Student: The target is bacterial PurS, a subunit of phosphoribosylformylglycinamidine synthase: MKVRVHVQRRPGIADPEGSTTAQALRSLGFDGVQEVSIGRAIDVEVATDDAGSALDQVEAMCKQLLTNPVLEDFDLEVLA

The starting antibody Fv is: VH: EVQLVESGGGLVQPGGSLRLSCAASGYTSSSFYMNWVRQAPGKGLEWMGWIYAYDDDTIYADSVKGRFTFSLDTSKSTAYLQMNSLRAEDTAVYYCARSYGRGAMHYWGQGTLVTVSS VL: DIQMTQSPSSLSASVGDRVTITCKASQNIYNRLAWYQQKPGKAPKALIYSASILQSGVPYRFSGSGSGTDFTLTISSLQPEDFATYYCQQYSSSPYTFGQGTKVEIK

Modelled complex:
């Protein structure tokens, strides 16, 4: 079973890559750009057919390794 | 499959106390957020706070802070809501709802009714 | 506290209609927006989270869009089973807050 981890900065935490990207887009003439937010997706395949078990294991992986709990939030998606 | 079942609702007099349970079934870890949400009859939804299973860290909404206490028994995969000093305005259906990380509430229990009346 | 305002408060529509519900936040909530469906006498059910990600098992006729302060839930072709009240909810900052709800009635 495949689970996608959506990782993004916690609300209010600086996103320098996003800010720099937004400024570059405005410089290219995309004047309506208000905000750019940059995160990552991590797809994890887990050897189970139970969605609850897959989500629990991946949550533990996020806590222990895949995300930085000081700077980042995550949410999980079970992929079809 | 993740399933949540609330229990312990009933009729209680103002000033009384009641403890609600939220039993998780399916395969669950000891590392989850449990939210509590209530809905007064004919009204919208009110978030009451969460407890984090990893370290028992809690957040309470101001409306319940000091009167309500969240707790967990991770060996039974059960969350508890201790309600004290109950008031008529606490009459509601009480839901537990599970989040992954500081995310959305993906799974909800069926709710349990608490009625605070003389 | 972040206030969430839904529009409309209620609507009536025919089977097959495209239905749009909007939700406005009083401040930037980024993409931390979920949509829930609640049928009479039942618990809420998650439909959409992170503004646009569909909960597993939810029909594709449901979709979400928006970021920042303005968000939309769309039902592309309303079905009889879509009679319910819909709530938006922000989880950007504590306390988490819900919109007042939108009741959808089938003509």
């Amino acid at each position: 079973m495949k689970v996608r981890v959506h990782v993004q900065r916690r609300p209010g935490i600086a996103d320098p890559e996003g800010s720099t990207t937004a400024q570059a887009l405005r410089s290219l003439g995309f004047d309506g750009v208000q905000e750019v937010s940059i995160g990552r997706a991590i797809d994890v395949e887990v050897a189970t057919d139970d969605a609850g078990s897959a989500l629990d294991q991946v949550e533990a992986m996020c806590k222990q390794l895949l995300t930085n709990p000081v700077l980042e939030d995550f949410d999980l998606e079970v992929l079809a | 499959e993740v399933q949540l079942v609330e229990s312990g609702g009933g009729l209680v007099q103002p000033g009384g106390s009641l403890r609600l349970s939220c039993a998780a079934s399916g395969y669950t870890s000891s590392s989850f957020y449990m939210n509590w949400v209530r809905q007064a009859p004919g009204k919208g939804l009110e978030w009451m706070g969460w407890i984090y299973a990893y370290d028992d860290d809690t957040i309470y909404a101001d409306s319940v802070k000091g009167r309500f206490t969240f707790s967990l028994d991770t060996s039974k995969s059960t969350a508890y809501l201790q309600m004290n000093s109950l008031r008529a305005e606490d009459t509601a259906v009480y839901y537990c709802a599970r989040s992954y990380g500081r995310g959305a509430m993906h799974y909800w229990g069926q709710g349990t009714l608490v009625t605070v009346s003389s | 506290d972040i206030q969430m305002t839904q529009s409309p408060s209620s609507l009536s529509a025919s089977v097959g209609d495209r239905v749009t519900i909007t939700c406005k936040a009083s401040q930037n909530i980024y993409n931390r927006l979920a949509w829930y469906q609640q049928k009479p006498g039942k618990a809420p059910k998650a439909l959409i989270y992170s503004a646009s990600i569909l909960q597993s098992g939810v029909p594709y006729r449901f979709s979400g869009s928006g970021s920042g302060t303005d968000f939309t839930l769309t039902i592309s072709s309303l079905q009889p089973e879509d009679f319910a009240t819909y709530y938006c909810q922000q989880y950007s900052s504590s306390p988490y807050t819900f919109g007042q709800g939108t009741k959808v009635e089938i003509k």

Tutor: Every structure here, and every verdict on whether a mutation helps, harms or leaves binding alone, is computed rather than measured.

Student: Numbering each chain sequentially, what does VH G103N do in round one?

Tutor: It scores below the starting design, which remains the template. VH G103, in CDR-H3, only grazes target F74 and D75, and with asparagine the complex cannot be placed reliably. This spot may have little room for a side chain.

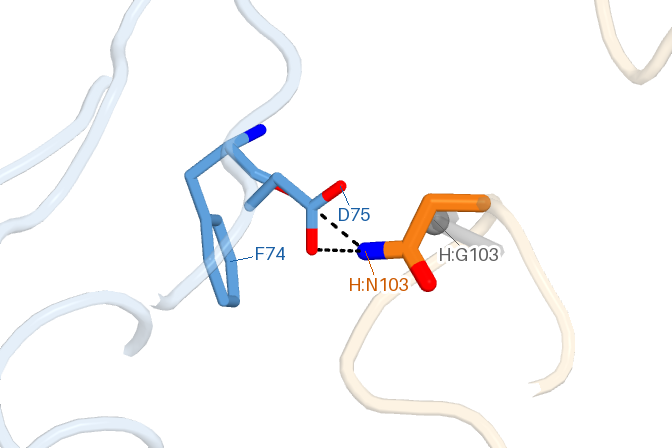
VH G103N near target F74 and D75, with the old side chain gray, the new one orange and target residues blue. Dashes in these pictures mark polar contacts in a single prediction; the discussion ignores those that don't recur across predictions.

Student: And VL S50D?

Tutor: It is inferior by the score. This CDR-L2 serine has no stable contact, and the variant's pose is uncertain. An added negative charge near target D75 may be unwelcome.

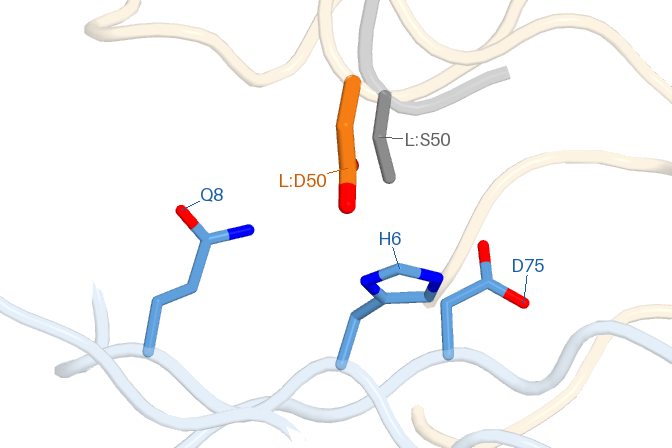
VL S50D with target H6, Q8 and D75.

Student: What about VL R32F, in CDR-L1?

Tutor: That scores far below the template. The arginine forms a salt bridge with target D73, hydrogen-bonds to Q8 and the R9 backbone, and rests against Q8 and P11. Phenylalanine offers bulk but neither charge nor hydrogen-bond donors, which probably explains why no dependable pose emerges.

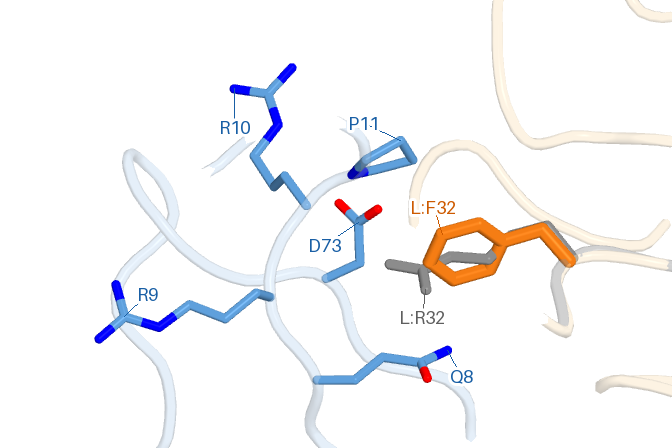
VL R32F laid onto the earlier pose, with target Q8, R9, P11 and D73.

Student: And VL R32E?

Tutor: Again the score falls far below, with the binding mode unresolved. Glutamate is polar, but it would face target D73 with a like charge and cannot donate arginine's hydrogen bonds.

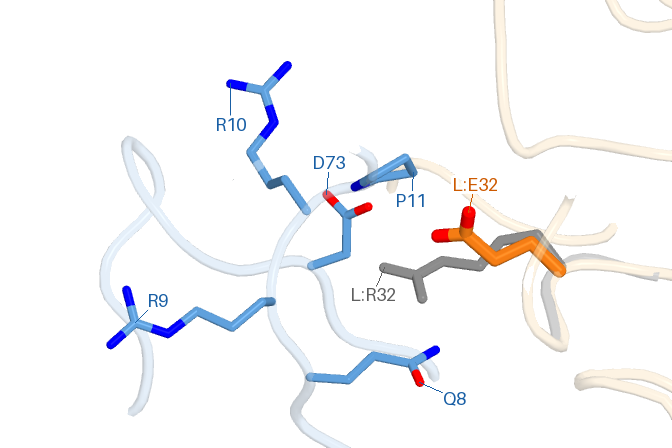
VL R32E laid onto the earlier pose, with target Q8, R9, P11 and D73.

Student: How does VH G26Y fare?

Tutor: It scores above the starting design and becomes the template. The CDR-H1 glycine has no steady partner, whereas tyrosine lies against target D50 in a loop. That added surface seems to outweigh the contacts lost between VH S29 and target D56, and between VH Y54 and target K63.

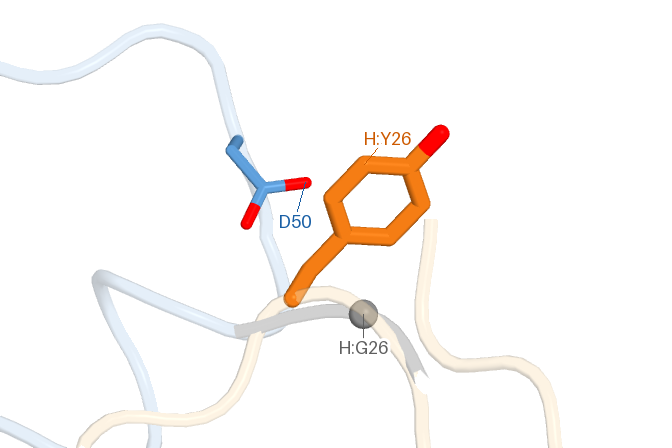
VH G26Y with target D50.

Student: Next is VH Y100K + VL N31R.

Tutor: The pair is far inferior by the score and cannot be positioned with confidence. In the template, VH Y100 in CDR-H3 nestles against target L55, E59 and L76, while VL N31 in CDR-L1 hydrogen-bonds to target Q8. Lysine may suit those leucines poorly, but either mutation could be responsible.

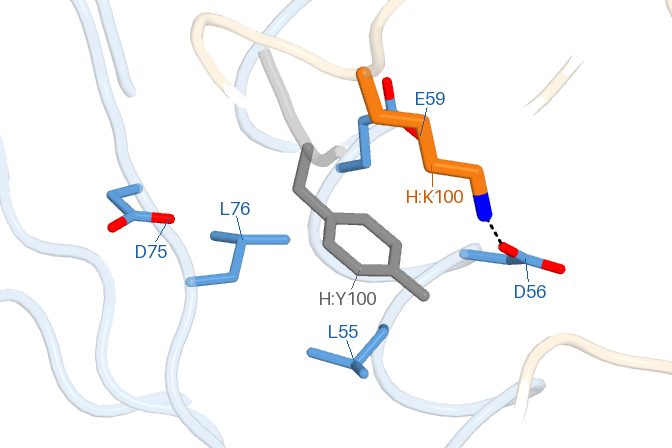
VH Y100K with target L55, E59 and L76.

Student: What happens with VL S92R?

Tutor: It scores below the template. The CDR-L3 serine just brushes target P11, and arginine makes fuller contact with it, so the contacts don't explain the drop.

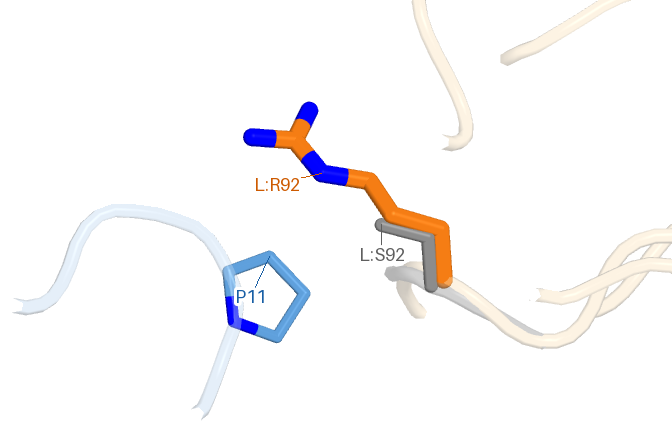
VL S92R with target P11.

Student: And VH R98K + VL R32H?

Tutor: Together they score far below, leaving the pose in doubt. VH R98, in CDR-H3, normally forms salt bridges with D56 and E59 on the target's helix. Lysine keeps the charge with less reach, while histidine at VL 32 is short and mostly neutral, an unlikely partner for target D73. Their effects cannot be separated.

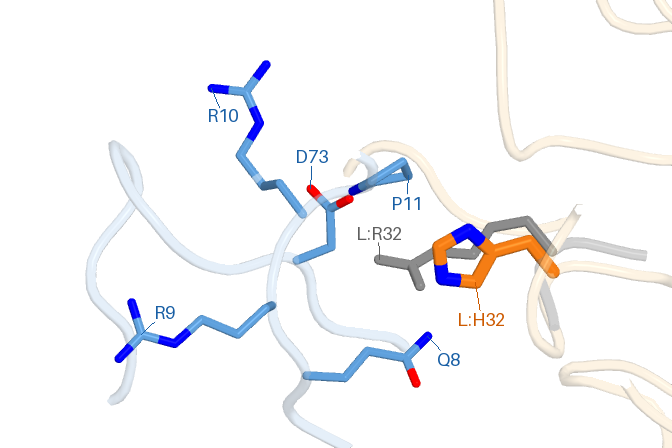
VL R32H with target Q8, R9, P11 and D73.

Student: What comes of VH F32P + VL Y49F?

Tutor: This pair is superior by the score, and both mutations enter the template. The VL framework tyrosine touches target D75 and hydrogen-bonds to the L76 backbone. Phenylalanine gives up that bond but lies along D75, L76 and E77 of the strand. In CDR-H1, proline drops a faint contact with target E59, while VH Y52 and the VH S31 backbone gain hydrogen bonds to target K63. Broader packing or a stiffer loop might help, but neither mutation is tested alone.

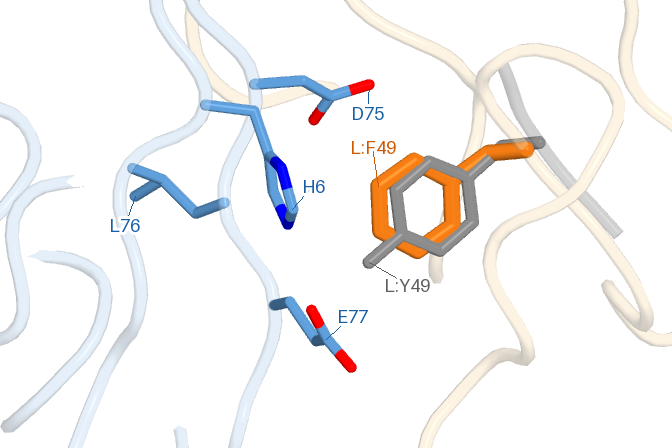
VL Y49F with target H6, D75, L76 and E77.

Student: How about VL Y91R?

Tutor: It lands far below the template's score. The CDR-L3 tyrosine skims target D75, and arginine finds no lasting partner. New contacts appear elsewhere, including VH Y100 to target D56, but the hydrogen bonds to target K63 and the salt bridge from VH R98 to target E59 disappear. The long, charged side chain may unsettle the wider interface.

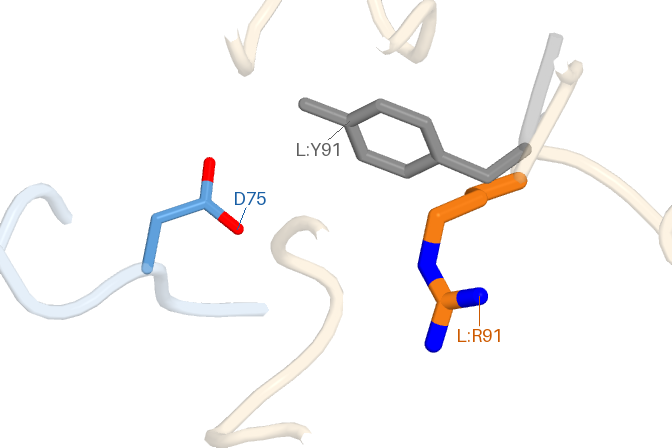
VL Y91R with target D75.

Student: And VL R32M?

Tutor: By the score it is far inferior, and no trustworthy pose results. Methionine is long and flexible like arginine, so the missing ingredient is probably the charged, hydrogen-bonding tip.

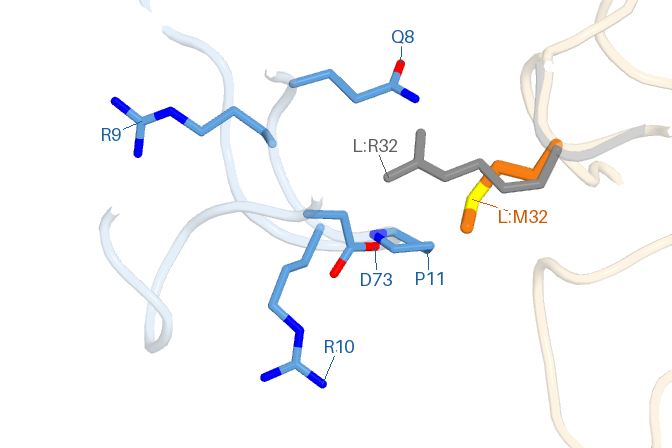
VL R32M laid onto the earlier pose, with target Q8, R9, P11 and D73.

Student: What does VH Y54S do?

Tutor: It scores above the template and is carried forward. Neither tyrosine nor serine at this CDR-H2 position holds a steady contact, and VH Y52 loses its hydrogen bond to target K63. The contacts leave this gain unexplained.

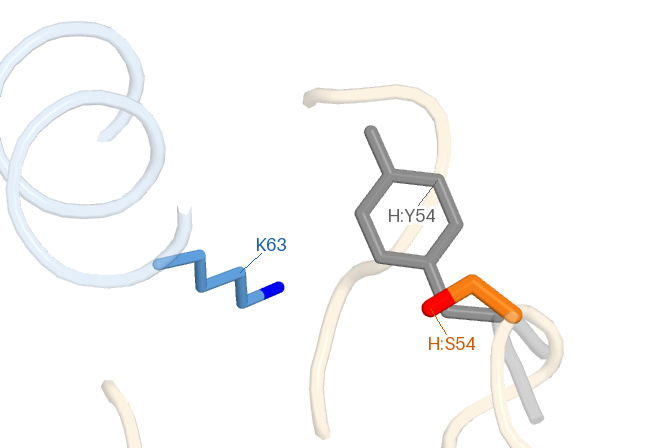
VH Y54S with target K63.

Student: And VL Y91N?

Tutor: It scores about level, so the template stays. Asparagine loses the light touch on target D75 at no evident cost. The ring seems dispensable, which suggests that the earlier drop came from introducing arginine.

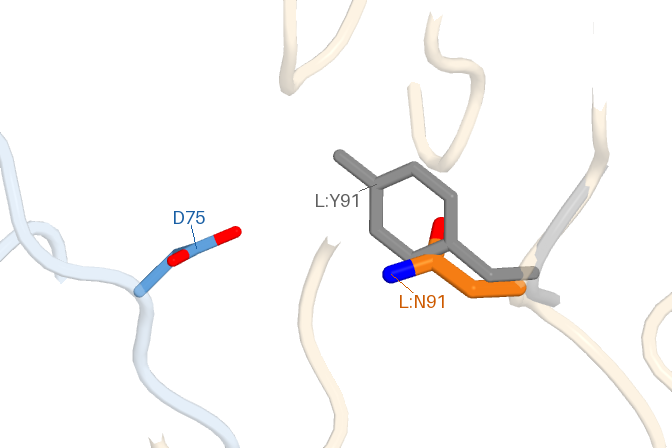
VL Y91N with target D75.

Student: What about VH P32G + VL R32Q?

Tutor: That combination is inferior by the score. VL Q32 still touches target P11 and hydrogen-bonds to D73, but the salt bridge and the bonds to Q8 and R9 are gone. VH G32 turns proline's marginal contact with target E59 into a backbone hydrogen bond, while VH S31 lets go of target K63. Glutamine looks like a partial substitute for arginine, though the glycine clouds that reading.

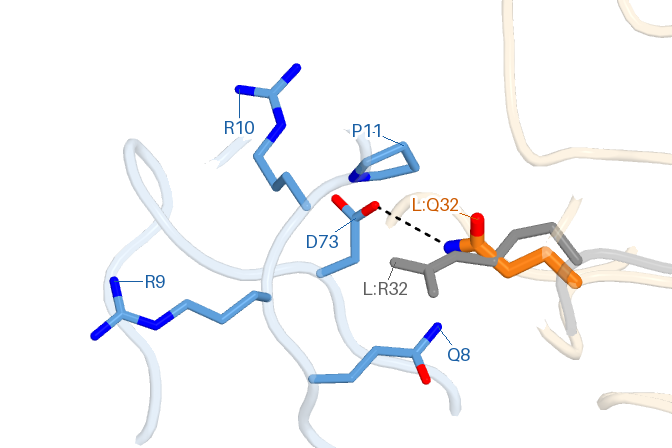
VL R32Q with target Q8, R9, P11 and D73.

Student: How does VH S29I compare?

Tutor: The score is essentially unchanged, and serine stays. In CDR-H1, a glancing contact with target D56 gives way to isoleucine resting on Q57, apparently an even trade.

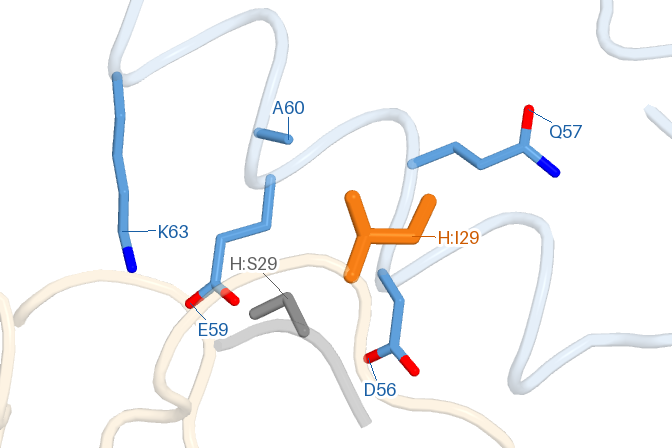
VH S29I with target D56 and Q57.

Student: And VH S29L + VH Y100G?

Tutor: They score far below the template. Leucine, like serine, merely grazes target D56. Glycine gives up the ring's contact with target L55, E59 and L76, only skimming E59, F74 and D75. VH V2 and VH R98 move against target L55, but the backbone hydrogen bonds from VH E1 to target D50 and from VH G101 to target E59 vanish, as does VL F49's contact with target L76. Losing the ring is the likelier cause, though it isn't isolated.

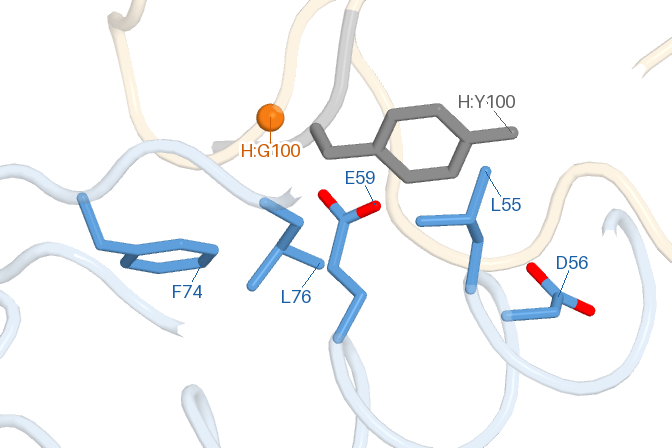
VH Y100G with target L55, E59, F74 and L76.

Student: What about VH T28E + VH S31D, both in CDR-H1?

Tutor: They score on a par with the template and aren't kept. Where threonine brushes target D56, glutamate leans on D56 and Q57 and gains a backbone hydrogen bond to D56. Aspartate retains serine's backbone bond to target K63. Added negative charge beside an acidic helix might offset the extra contact.

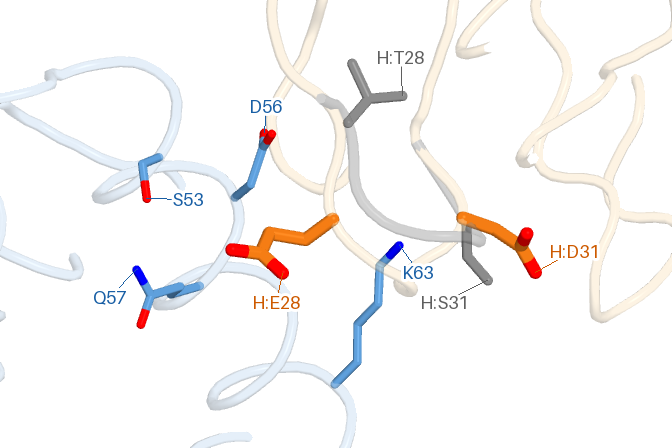
VH T28E + VH S31D with target D56, Q57 and K63, the old binder laid onto the new pose.

Student: And VL N31Y?

Tutor: It scores below the template. Asparagine's hydrogen bond to target Q8 is lost and tyrosine finds no stable replacement, although VL R32 sits closer against target D73. A small polar side chain seems the better fit.

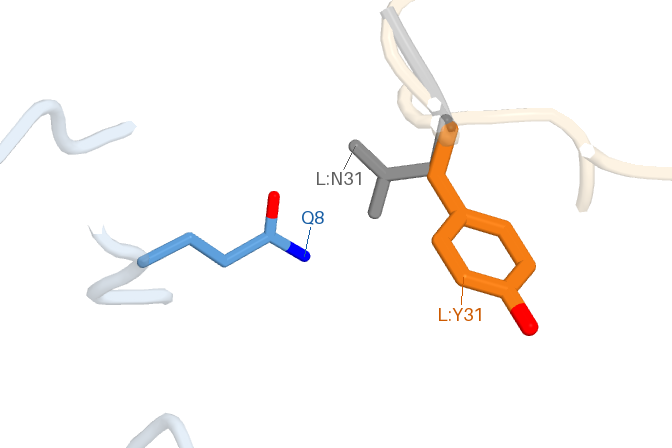
VL N31Y with target Q8.

Student: Which design is best overall?

Tutor: The one with VH G26Y + VH F32P + VH Y54S + VL Y49F. It scores far above the start, with a confidently predicted interface: VH: EVQLVESGGGLVQPGGSLRLSCAASYYTSSSPYMNWVRQAPGKGLEWMGWIYASDDDTIYADSVKGRFTFSLDTSKSTAYLQMNSLRAEDTAVYYCARSYGRGAMHYWGQGTLVTVSS VL: DIQMTQSPSSLSASVGDRVTITCKASQNIYNRLAWYQQKPGKAPKALIFSASILQSGVPYRFSGSGSGTDFTLTISSLQPEDFATYYCQQYSSSPYTFGQGTKVEIK

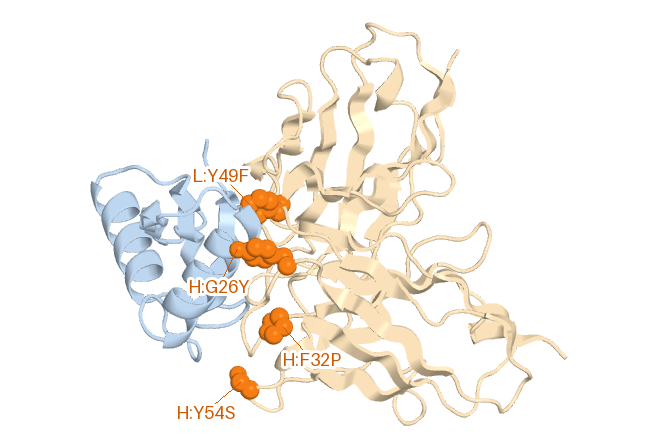
The whole final complex, with the target pale blue, the binder pale orange and side chains that differ from the start as orange spheres.

Student: So what does this target want from a binder?

Tutor: The predictions most clearly favor arginine at VL 32, meeting target D73, Q8 and R9, with asparagine at VL 31 also bonding to Q8. They favor keeping VH R98 against target D56 and E59, and the VH Y100 ring over target L55 and L76, though both are only mutated in pairs. CDR-H3 also supplies hydrogen bonds to target E59 and D75, and seems to prefer glycine at VH 103.

Around that core, the favored design has tyrosine at VH 26 against target D50 and G52, serine at VH 54, and the jointly introduced VH P32 and VL F49, the latter along target D75 to E77. The predictions argue against replacing VL R32, and against aspartate at VL 50, tyrosine at VL 31 and arginine at VL 91 or 92. Positive charge appears to pay where it meets a specific acidic partner, and extra contact alone is no promise of stronger predicted binding.